# Shaping a minibinder against a LAGLIDADG protein

The binder covers a mostly helical surface near the target's C-terminus, where hydrophobic side chains lie among charged ones. The target is a bacterial homing endonuclease LAGLIDADG domain-containing protein.

Target sequence: MAIIRNAETIEAAKTLLRSYYERNGCIRFRQDQPEKGRLGGVELRFIVGNMNERREVSNALKVLSIPHGRVYRKQPTRRQWVVPLYTRVNIVRLLQLVQPENHENLLQRIQEIIKRKSKSESKLLDQN

Starting minibinder, 66 residues: QLFPPKSMEEYYEVLYRLQSASPEERRRYFEEAAQLPREQAIMFLANLEDAELAAEFRRALREARQ

The two are predicted to dock like this:
């Protein structure tokens, strides 16, 4: 099936993704582990229950030109899959386009991650 | 001219374009970003989530500042 991008299909994709996110989506903010070189871990999850839902979410993300990570099973004993976004860039793009409830607060939290990483990068530049 | 961005939205647009950029397009983006004021260049660096890309830009930034 070809992906058609016009104003109507773009708005339909935003509406669909907002509905899925507000139903059972979340953003996981990992605690920093600087001793392991891990700063600002973040994952946005769409949780889906069947192949049709998985396909709808993936196709809507394609309409918005937002790549997603490999779909994985949430638990081996349950019929739940996760369509994940792993990068801050793609998560920010989604939040700006789809604007789920509380998206401004989520964007602020992501900006705080960037500030911490900027301080770390500035120190590394100064050491060399 | 992609830099300097006038807003956070323009900034993230450049980052989105980098995801599908050819190696030559990426080098051009990095050359432009290395000319940004220090704070903006470091923020750009902090948003490069691929460790190899971040290392590449970090090197370019150091060379531009010598």
């Amino acid at each position: 099936m070809a992906i058609i991008r016009n104003a109507e299909t773009i708005e339909a994709a935003k509406t669909l993704l907002r509905s899925y996110y507000e139903r059972n989506g979340c953003i996981r903010f990992r605690q920093d582990q600087p001793e392991k070189g891990r700063l600002g871990g973040v994952e946005l999850r769409f949780i889906v229950g069947n192949m049709n839902e998985r396909r709808e979410v993936s196709n809507a993300l394609k309409v918005l030109s937002i790549p997603h990570g490999r779909v994985y099973r949430k638990q081996p004993t349950r019929r739940q899959w996760v369509v994940p976004l792993y990068t801050r860039v793609n998560i920010v793009r989604l939040l700006q386009l789809v604007q789920p409830e509380n998206h401004e607060n989520l964007l602020q939290r992501i900006q705080e991650i960037i500030k911490r990483k900027s301080k770390s990068e500035s120190k590394l530049l100064d050491q060399n | 001219q992609l830099f300097p961005p006038k807003s956070m939205e323009e900034y993230y647009e450049v980052l989105y374009r980098l995801q599908s950029a050819s190696p030559e397009e990426r080098r051009r983006y990095f050359e432009e970003a290395a000319q940004l004021p220090r704070e903006q260049a470091i923020m750009f660096l902090a948003n490069l989530e691929d460790a190899e890309l971040a290392a590449e830009f970090r090197r370019a930034l150091r060379e531009a500042r010598q």

All structures here come from modelling, and the effects on binding are computed from them, not measured.

Each variant is compared with the parent, meaning the best design so far, and its substitutions carry forward only where stated. Target residues are labelled as such; all others belong to the binder.

## 1. E49→S and R62→F

Problem: Loop residue E49 forms a salt bridge with target R88 and hydrogen-bonds to the backbone of target R88 and V89. R62, in helix 4, meets target L124 and L125. What do serine and phenylalanine do?

Solution: Predicted affinity falls. S49 touches only target T87, and F62 has no lasting partner. The lost polar bonds probably matter, though either substitution could be responsible.

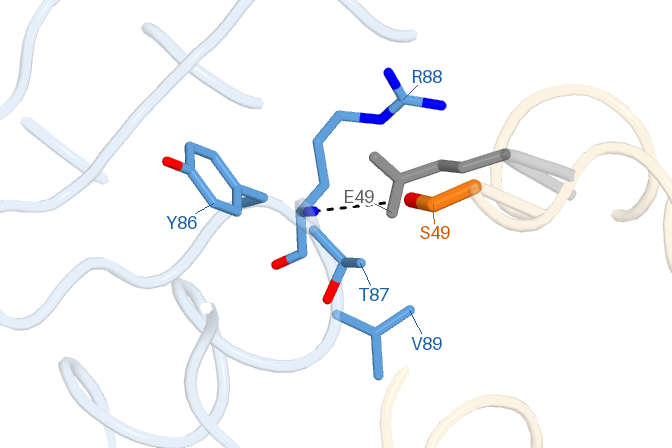
E49→S beside target T87, R88 and V89, with the old side chain gray, the new one orange and target residues blue. Throughout, dashed lines are the polar contacts of just the one model drawn; the text goes by what most predictions agree on, which may be fewer bonds.

## 2. N47→H

Problem: N47, in helix 3, rests against target I114. How does histidine compare?

Solution: Predicted affinity is higher, and H47 joins the parent. It still meets target I114, while M8 gains target V92 and L107 and Y12 gains target R88. The ring may help seat helix 1, although A46 loses a backbone hydrogen bond.

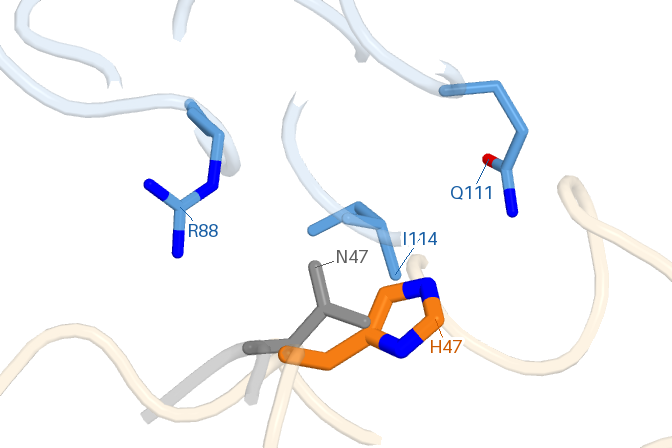
N47→H with target R88, Q111 and I114.

## 3. Y12→I

Problem: Y12, in helix 1, lies against target R88, V89 and V92. What if it becomes isoleucine?

Solution: Predicted affinity holds about level. I12 contacts target V89, V92 and R93, suggesting that a branched hydrophobe can also cover the valines.

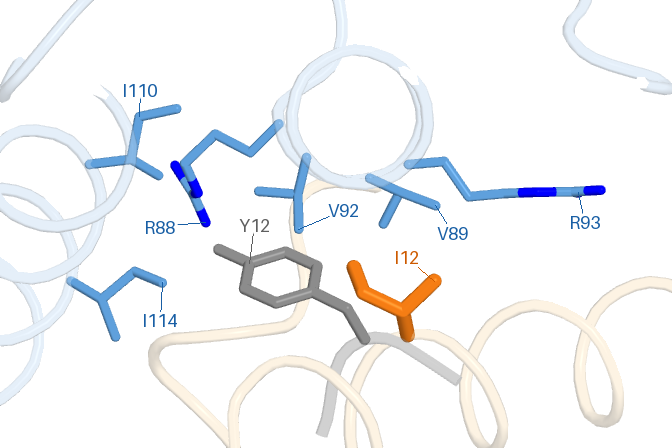
Y12→I with target R88, V89, V92 and R93.

## 4. L45→Y and R62→T

Problem: L45, in helix 3, touches target E121, while R62 has no lasting contact in this parent. How do tyrosine and threonine fare?

Solution: The pair is predicted to impair binding. Y45 still touches target E121, but R58 loses its salt bridge to that glutamate, perhaps crowded out by the ring.

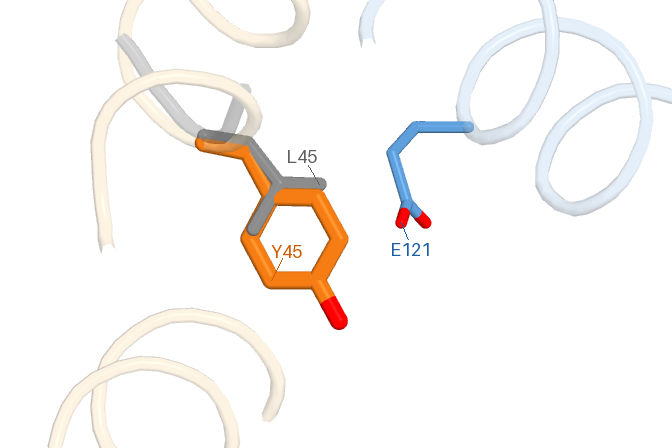
L45→Y beside target E121.

## 5. R65→Q

Problem: R65, in helix 4, only grazes target L125. Does neutral glutamine change anything?

Solution: Predicted affinity hardly moves. Q65 makes no persistent contact, as might be expected at the interface's edge.

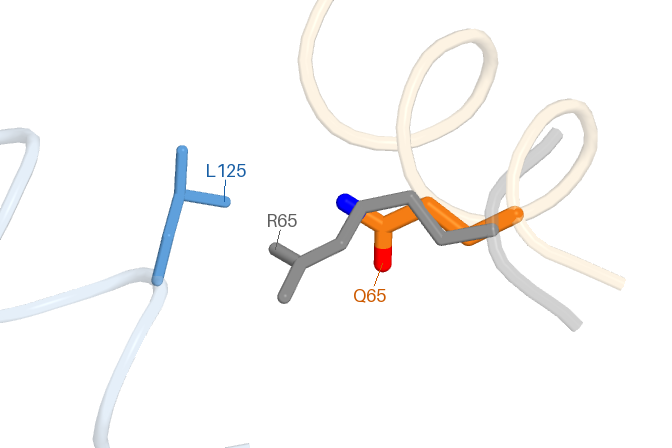
R65→Q near target L125.

## 6. A46→W

Problem: A46, in helix 3, sits against target K117 and S118. What happens with tryptophan?

Solution: It is predicted to destabilize the complex severely, and no reliable binding arrangement emerges. The helices probably approach too closely to admit so large a ring.

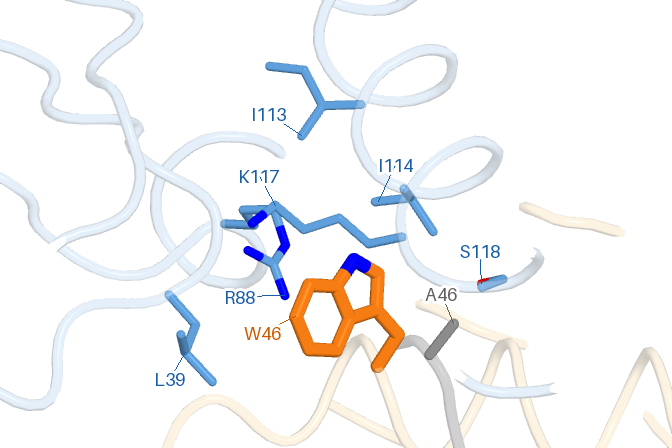
A46→W with target R88, I114, K117 and S118.

## 7. R65→K

Problem: R65 brushes target L125. What does lysine, which keeps the charge, do here?

Solution: Predicted affinity is essentially unchanged. Like glutamine, lysine finds no steady partner, so this position seems to contribute little.

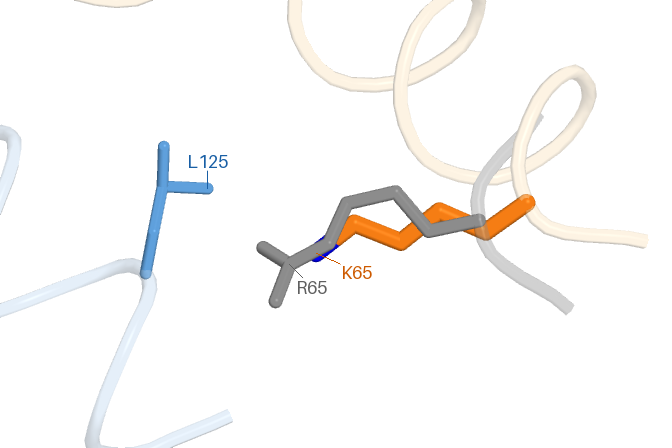
R65→K near target L125.

## 8. I42→T and E49→Y

Problem: I42, in helix 3, contacts target S118, S122 and L125, while E49 bonds to target R88 and V89. What follows from threonine and tyrosine?

Solution: Predicted affinity falls sharply. T42 keeps only target S122, and Y49 leans on target T87 and V89 without the former polar bonds. Reduced packing and lost charge may both contribute.

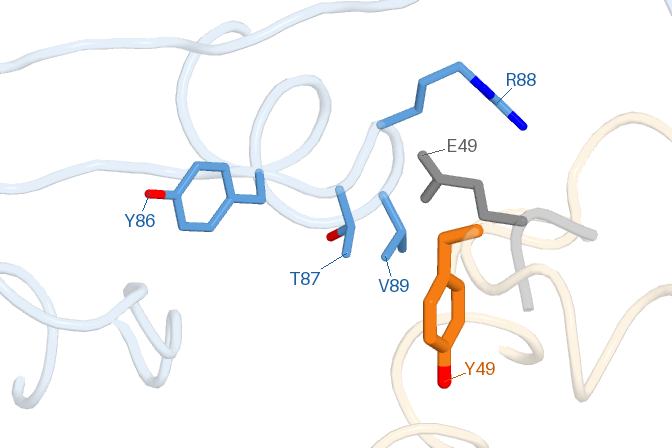
E49→Y with target T87, R88 and V89.

## 9. M8→F and R58→E

Problem: M8, in helix 1, touches target V92 and L107, and R58, in helix 4, pairs with target E121. How do phenylalanine and glutamate perform?

Solution: Predicted affinity is far lower, and the binder cannot be placed with confidence. Repulsion between E58 and target E121 is plausible, but the rigid F8 could also fit poorly.

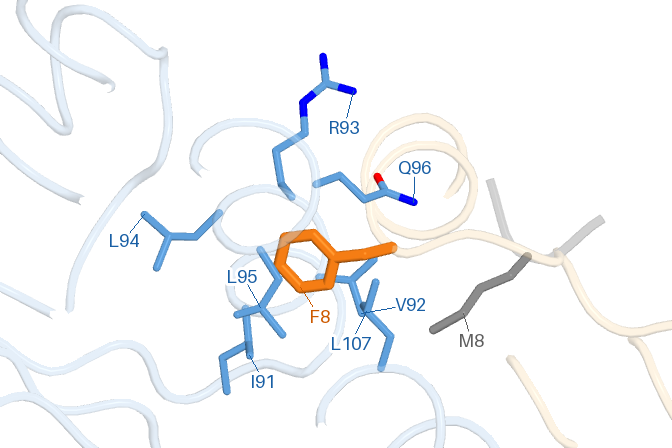
M8→F, laid onto the earlier design's pose, with target V92, Q96 and L107.

## 10. E49→Q and R58→A

Problem: E49 and R58 form salt bridges with target R88 and E121, respectively. What if they become glutamine and alanine?

Solution: The variant is predicted to impair binding greatly, and its placement is uncertain. Neutralizing both bridges is the likely cause, though their shares cannot be separated.

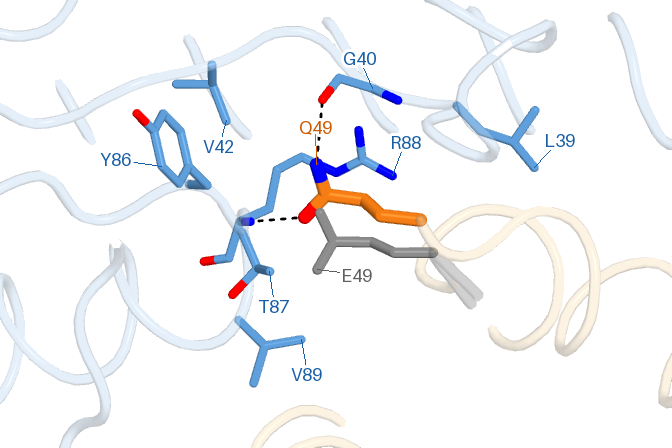
E49→Q with target T87, R88 and V89.

## 11. Y12→W and I42→Y

Problem: Y12 covers target R88, V89 and V92, while I42 covers target S118, S122 and L125. What do larger aromatic residues bring?

Solution: Predicted affinity falls steeply. W12 adds target I110 and I114, and Y42 hydrogen-bonds to target D126, yet M8 loses packing and R38 loses a bond to target S122. The added bulk may displace these neighbours.

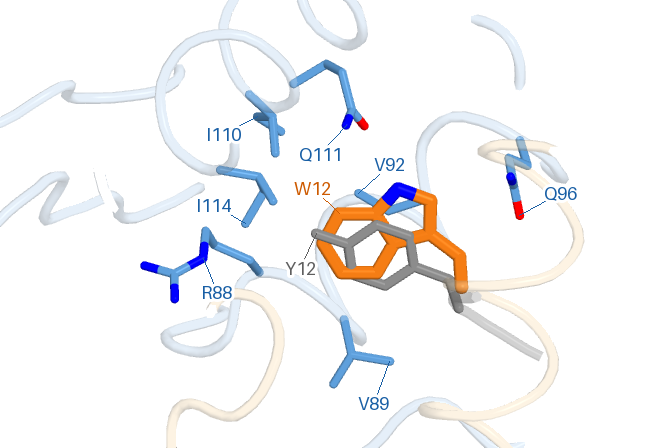
Y12→W with target R88, V89, V92, I110 and I114.

## 12. E32→R and L48→I

Problem: E32, in helix 2, has no regular target contact, and loop residue L48 just skims target R88. What comes of arginine and isoleucine?

Solution: Predicted affinity rises, and both substitutions enter the parent. Neither gains a contact, so the cause is unclear. Elsewhere, Y12 hydrogen-bonds to target R88, E9 reaches target Q96 and M43 meets target S118, hinting at an indirect adjustment.

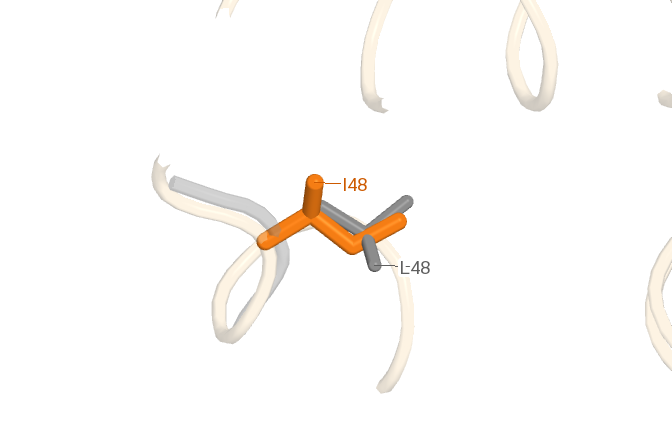
L48→I, with no target residue near enough to be drawn.

## 13. Y16→T and A46→D

Problem: Y16, in helix 1, bonds to the backbone of target S65 and touches target V89 and R93. A46 faces target K117 and S118. How do threonine and aspartate fare?

Solution: Together they are predicted to destabilize the complex greatly. The binder shifts position, with T16 disengaged and D46 forming a salt bridge to target R88. A charge may not fit alanine's snug site, and losing the ring may add to the cost.

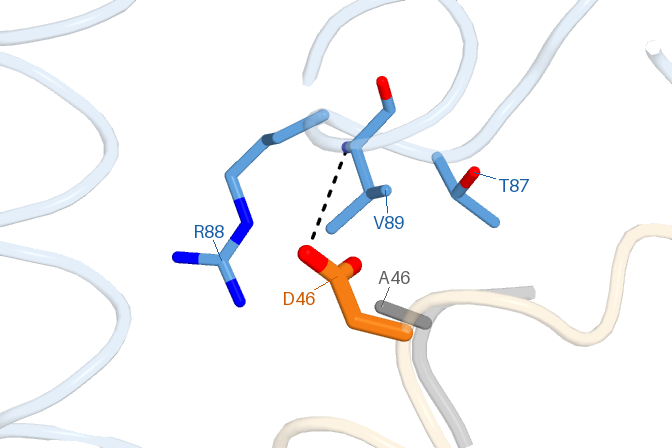
A46→D with target T87, R88 and V89, the old binder laid onto the new pose.

## 14. H47→L

Problem: H47 lies against target I114. What does leucine do there?

Solution: Predicted affinity stays about the same, and the parent keeps histidine. L47 also meets target I114, suggesting that filling this space matters more than histidine's polarity.

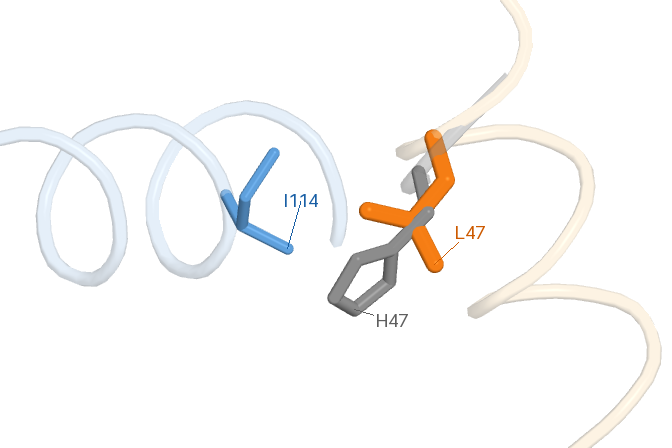
H47→L beside target I114.

## 15. E49→D and L53→W

Problem: E49 bonds to target R88 and V89, whereas L53, in helix 4, has no steady partner. What about a shorter acid together with tryptophan?

Solution: This variant is predicted to improve binding and becomes the parent. D49 preserves glutamate's contacts, A46 and H47 gain backbone hydrogen bonds to target R88, and Q19 bonds to target N90. The shorter acid may draw the loop closer. W53 makes no lasting contact, but an indirect contribution remains possible.

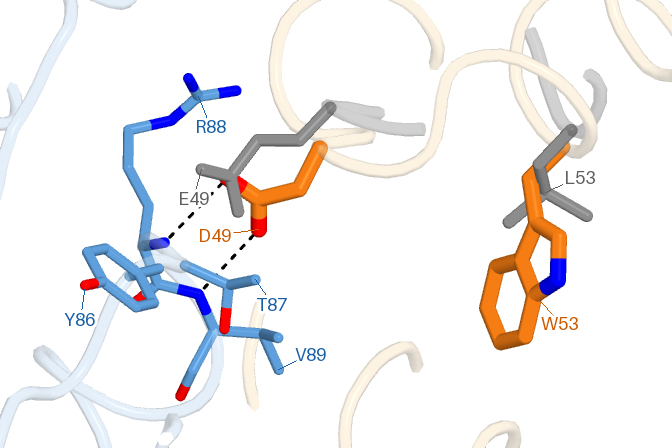
E49→D and L53→W with target T87, R88 and V89.

## 16. I42→R and D49→N

Problem: I42 contacts target S118, E121, S122 and L125, while D49 bonds to target R88 and V89. What happens with arginine and asparagine?

Solution: Predicted affinity is much lower. N49 lacks the salt bridge and the bond to target V89. R42 keeps most of the packing, but nearby R38 loses its hydrogen bonds to target S122, possibly through repulsion between the arginines.

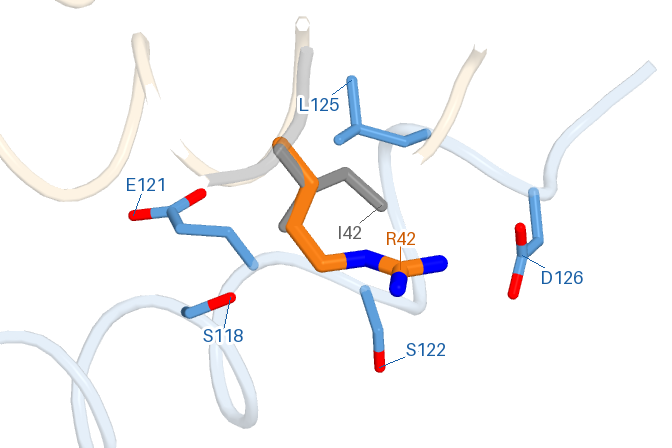
I42→R with target S118, E121, S122 and L125.

## 17. H47→N

Problem: H47 touches target I114 and now makes a backbone hydrogen bond to target R88. What does restoring asparagine do?

Solution: Predicted affinity falls a long way. N47 retains target I114, but both it and Y12 lose their bonds to target R88. Since leucine is tolerated in an earlier parent, asparagine may be too small or polar to support this region.

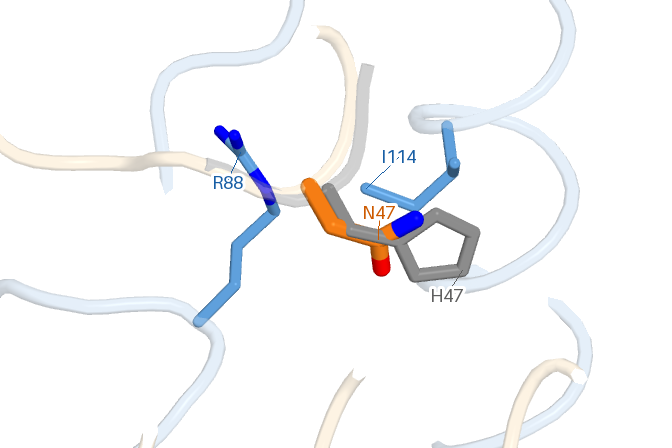
H47→N with target R88 and I114.

## 18. L45→W

Problem: L45 rests on target E121. How does tryptophan compare?

Solution: It is predicted to impair binding. W45 keeps that contact, but Y12 and H47 lose their hydrogen bonds to target R88. As with tyrosine, a bulky ring may disturb the surrounding fit.

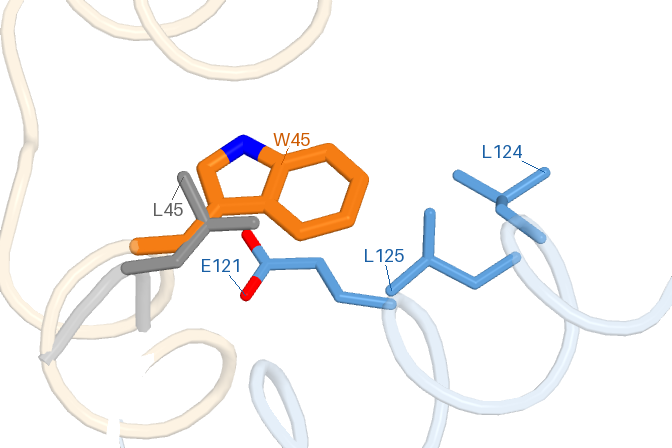
L45→W with target E121, L124 and L125.

## 19. Y16→F

Problem: Y16 hydrogen-bonds to the backbone of target S65 and lies against target R93. What if its hydroxyl is removed?

Solution: Predicted affinity is little changed, and tyrosine stays. F16 contacts target S65, V89 and R93, so ring packing appears sufficient.

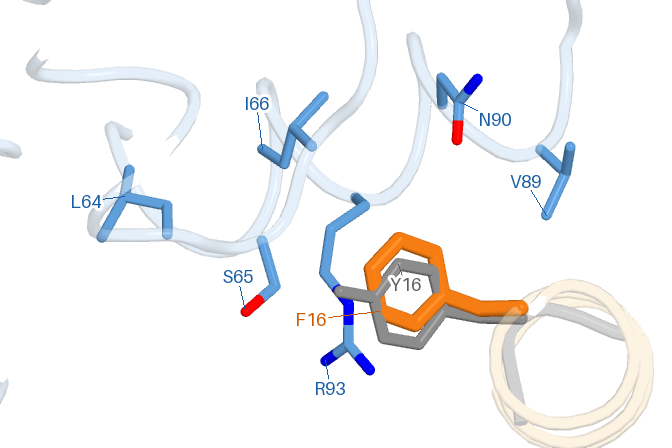
Y16→F with target S65, V89 and R93.

## What this target wants

The best design is variant 15, carrying E32→R, N47→H, L48→I, E49→D and L53→W. Its predicted affinity is far higher than the starting design's, and its interface is modelled with confidence.

Final sequence: QLFPPKSMEEYYEVLYRLQSASPEERRRYFERAAQLPREQAIMFLAHIDDAEWAAEFRRALREARQ

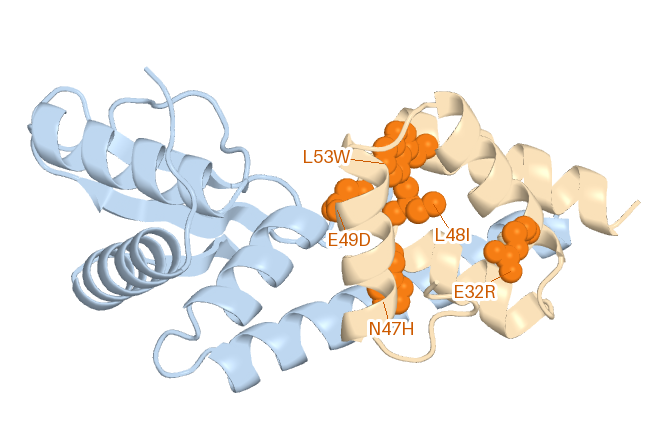
The final complex, with the target pale blue, the binder pale orange and side chains that differ from the start as orange spheres.

The predictions favor an acid at binder position 49, pairing with target R88 and accepting hydrogen bonds from the adjoining backbone. Every variant lacking it has lower predicted affinity, though each carries a second substitution. R58, R38 and E13 supply further salt bridges to target E121, D126 and R93, respectively.

Along helix 3, the favored residues are isoleucine at 42, leucine at 45, a small alanine at 46, and histidine or perhaps leucine at 47. Helix 1 covers the hydrophobic patch around target V89, V92 and L107 with M8, tyrosine or isoleucine at 12, and a ring nearby at 16. Position 65 appears permissive.

The predictions argue against neutralizing 49 or 58, returning to asparagine at 47, and adding bulk or charge to the close-fitting face of helix 3.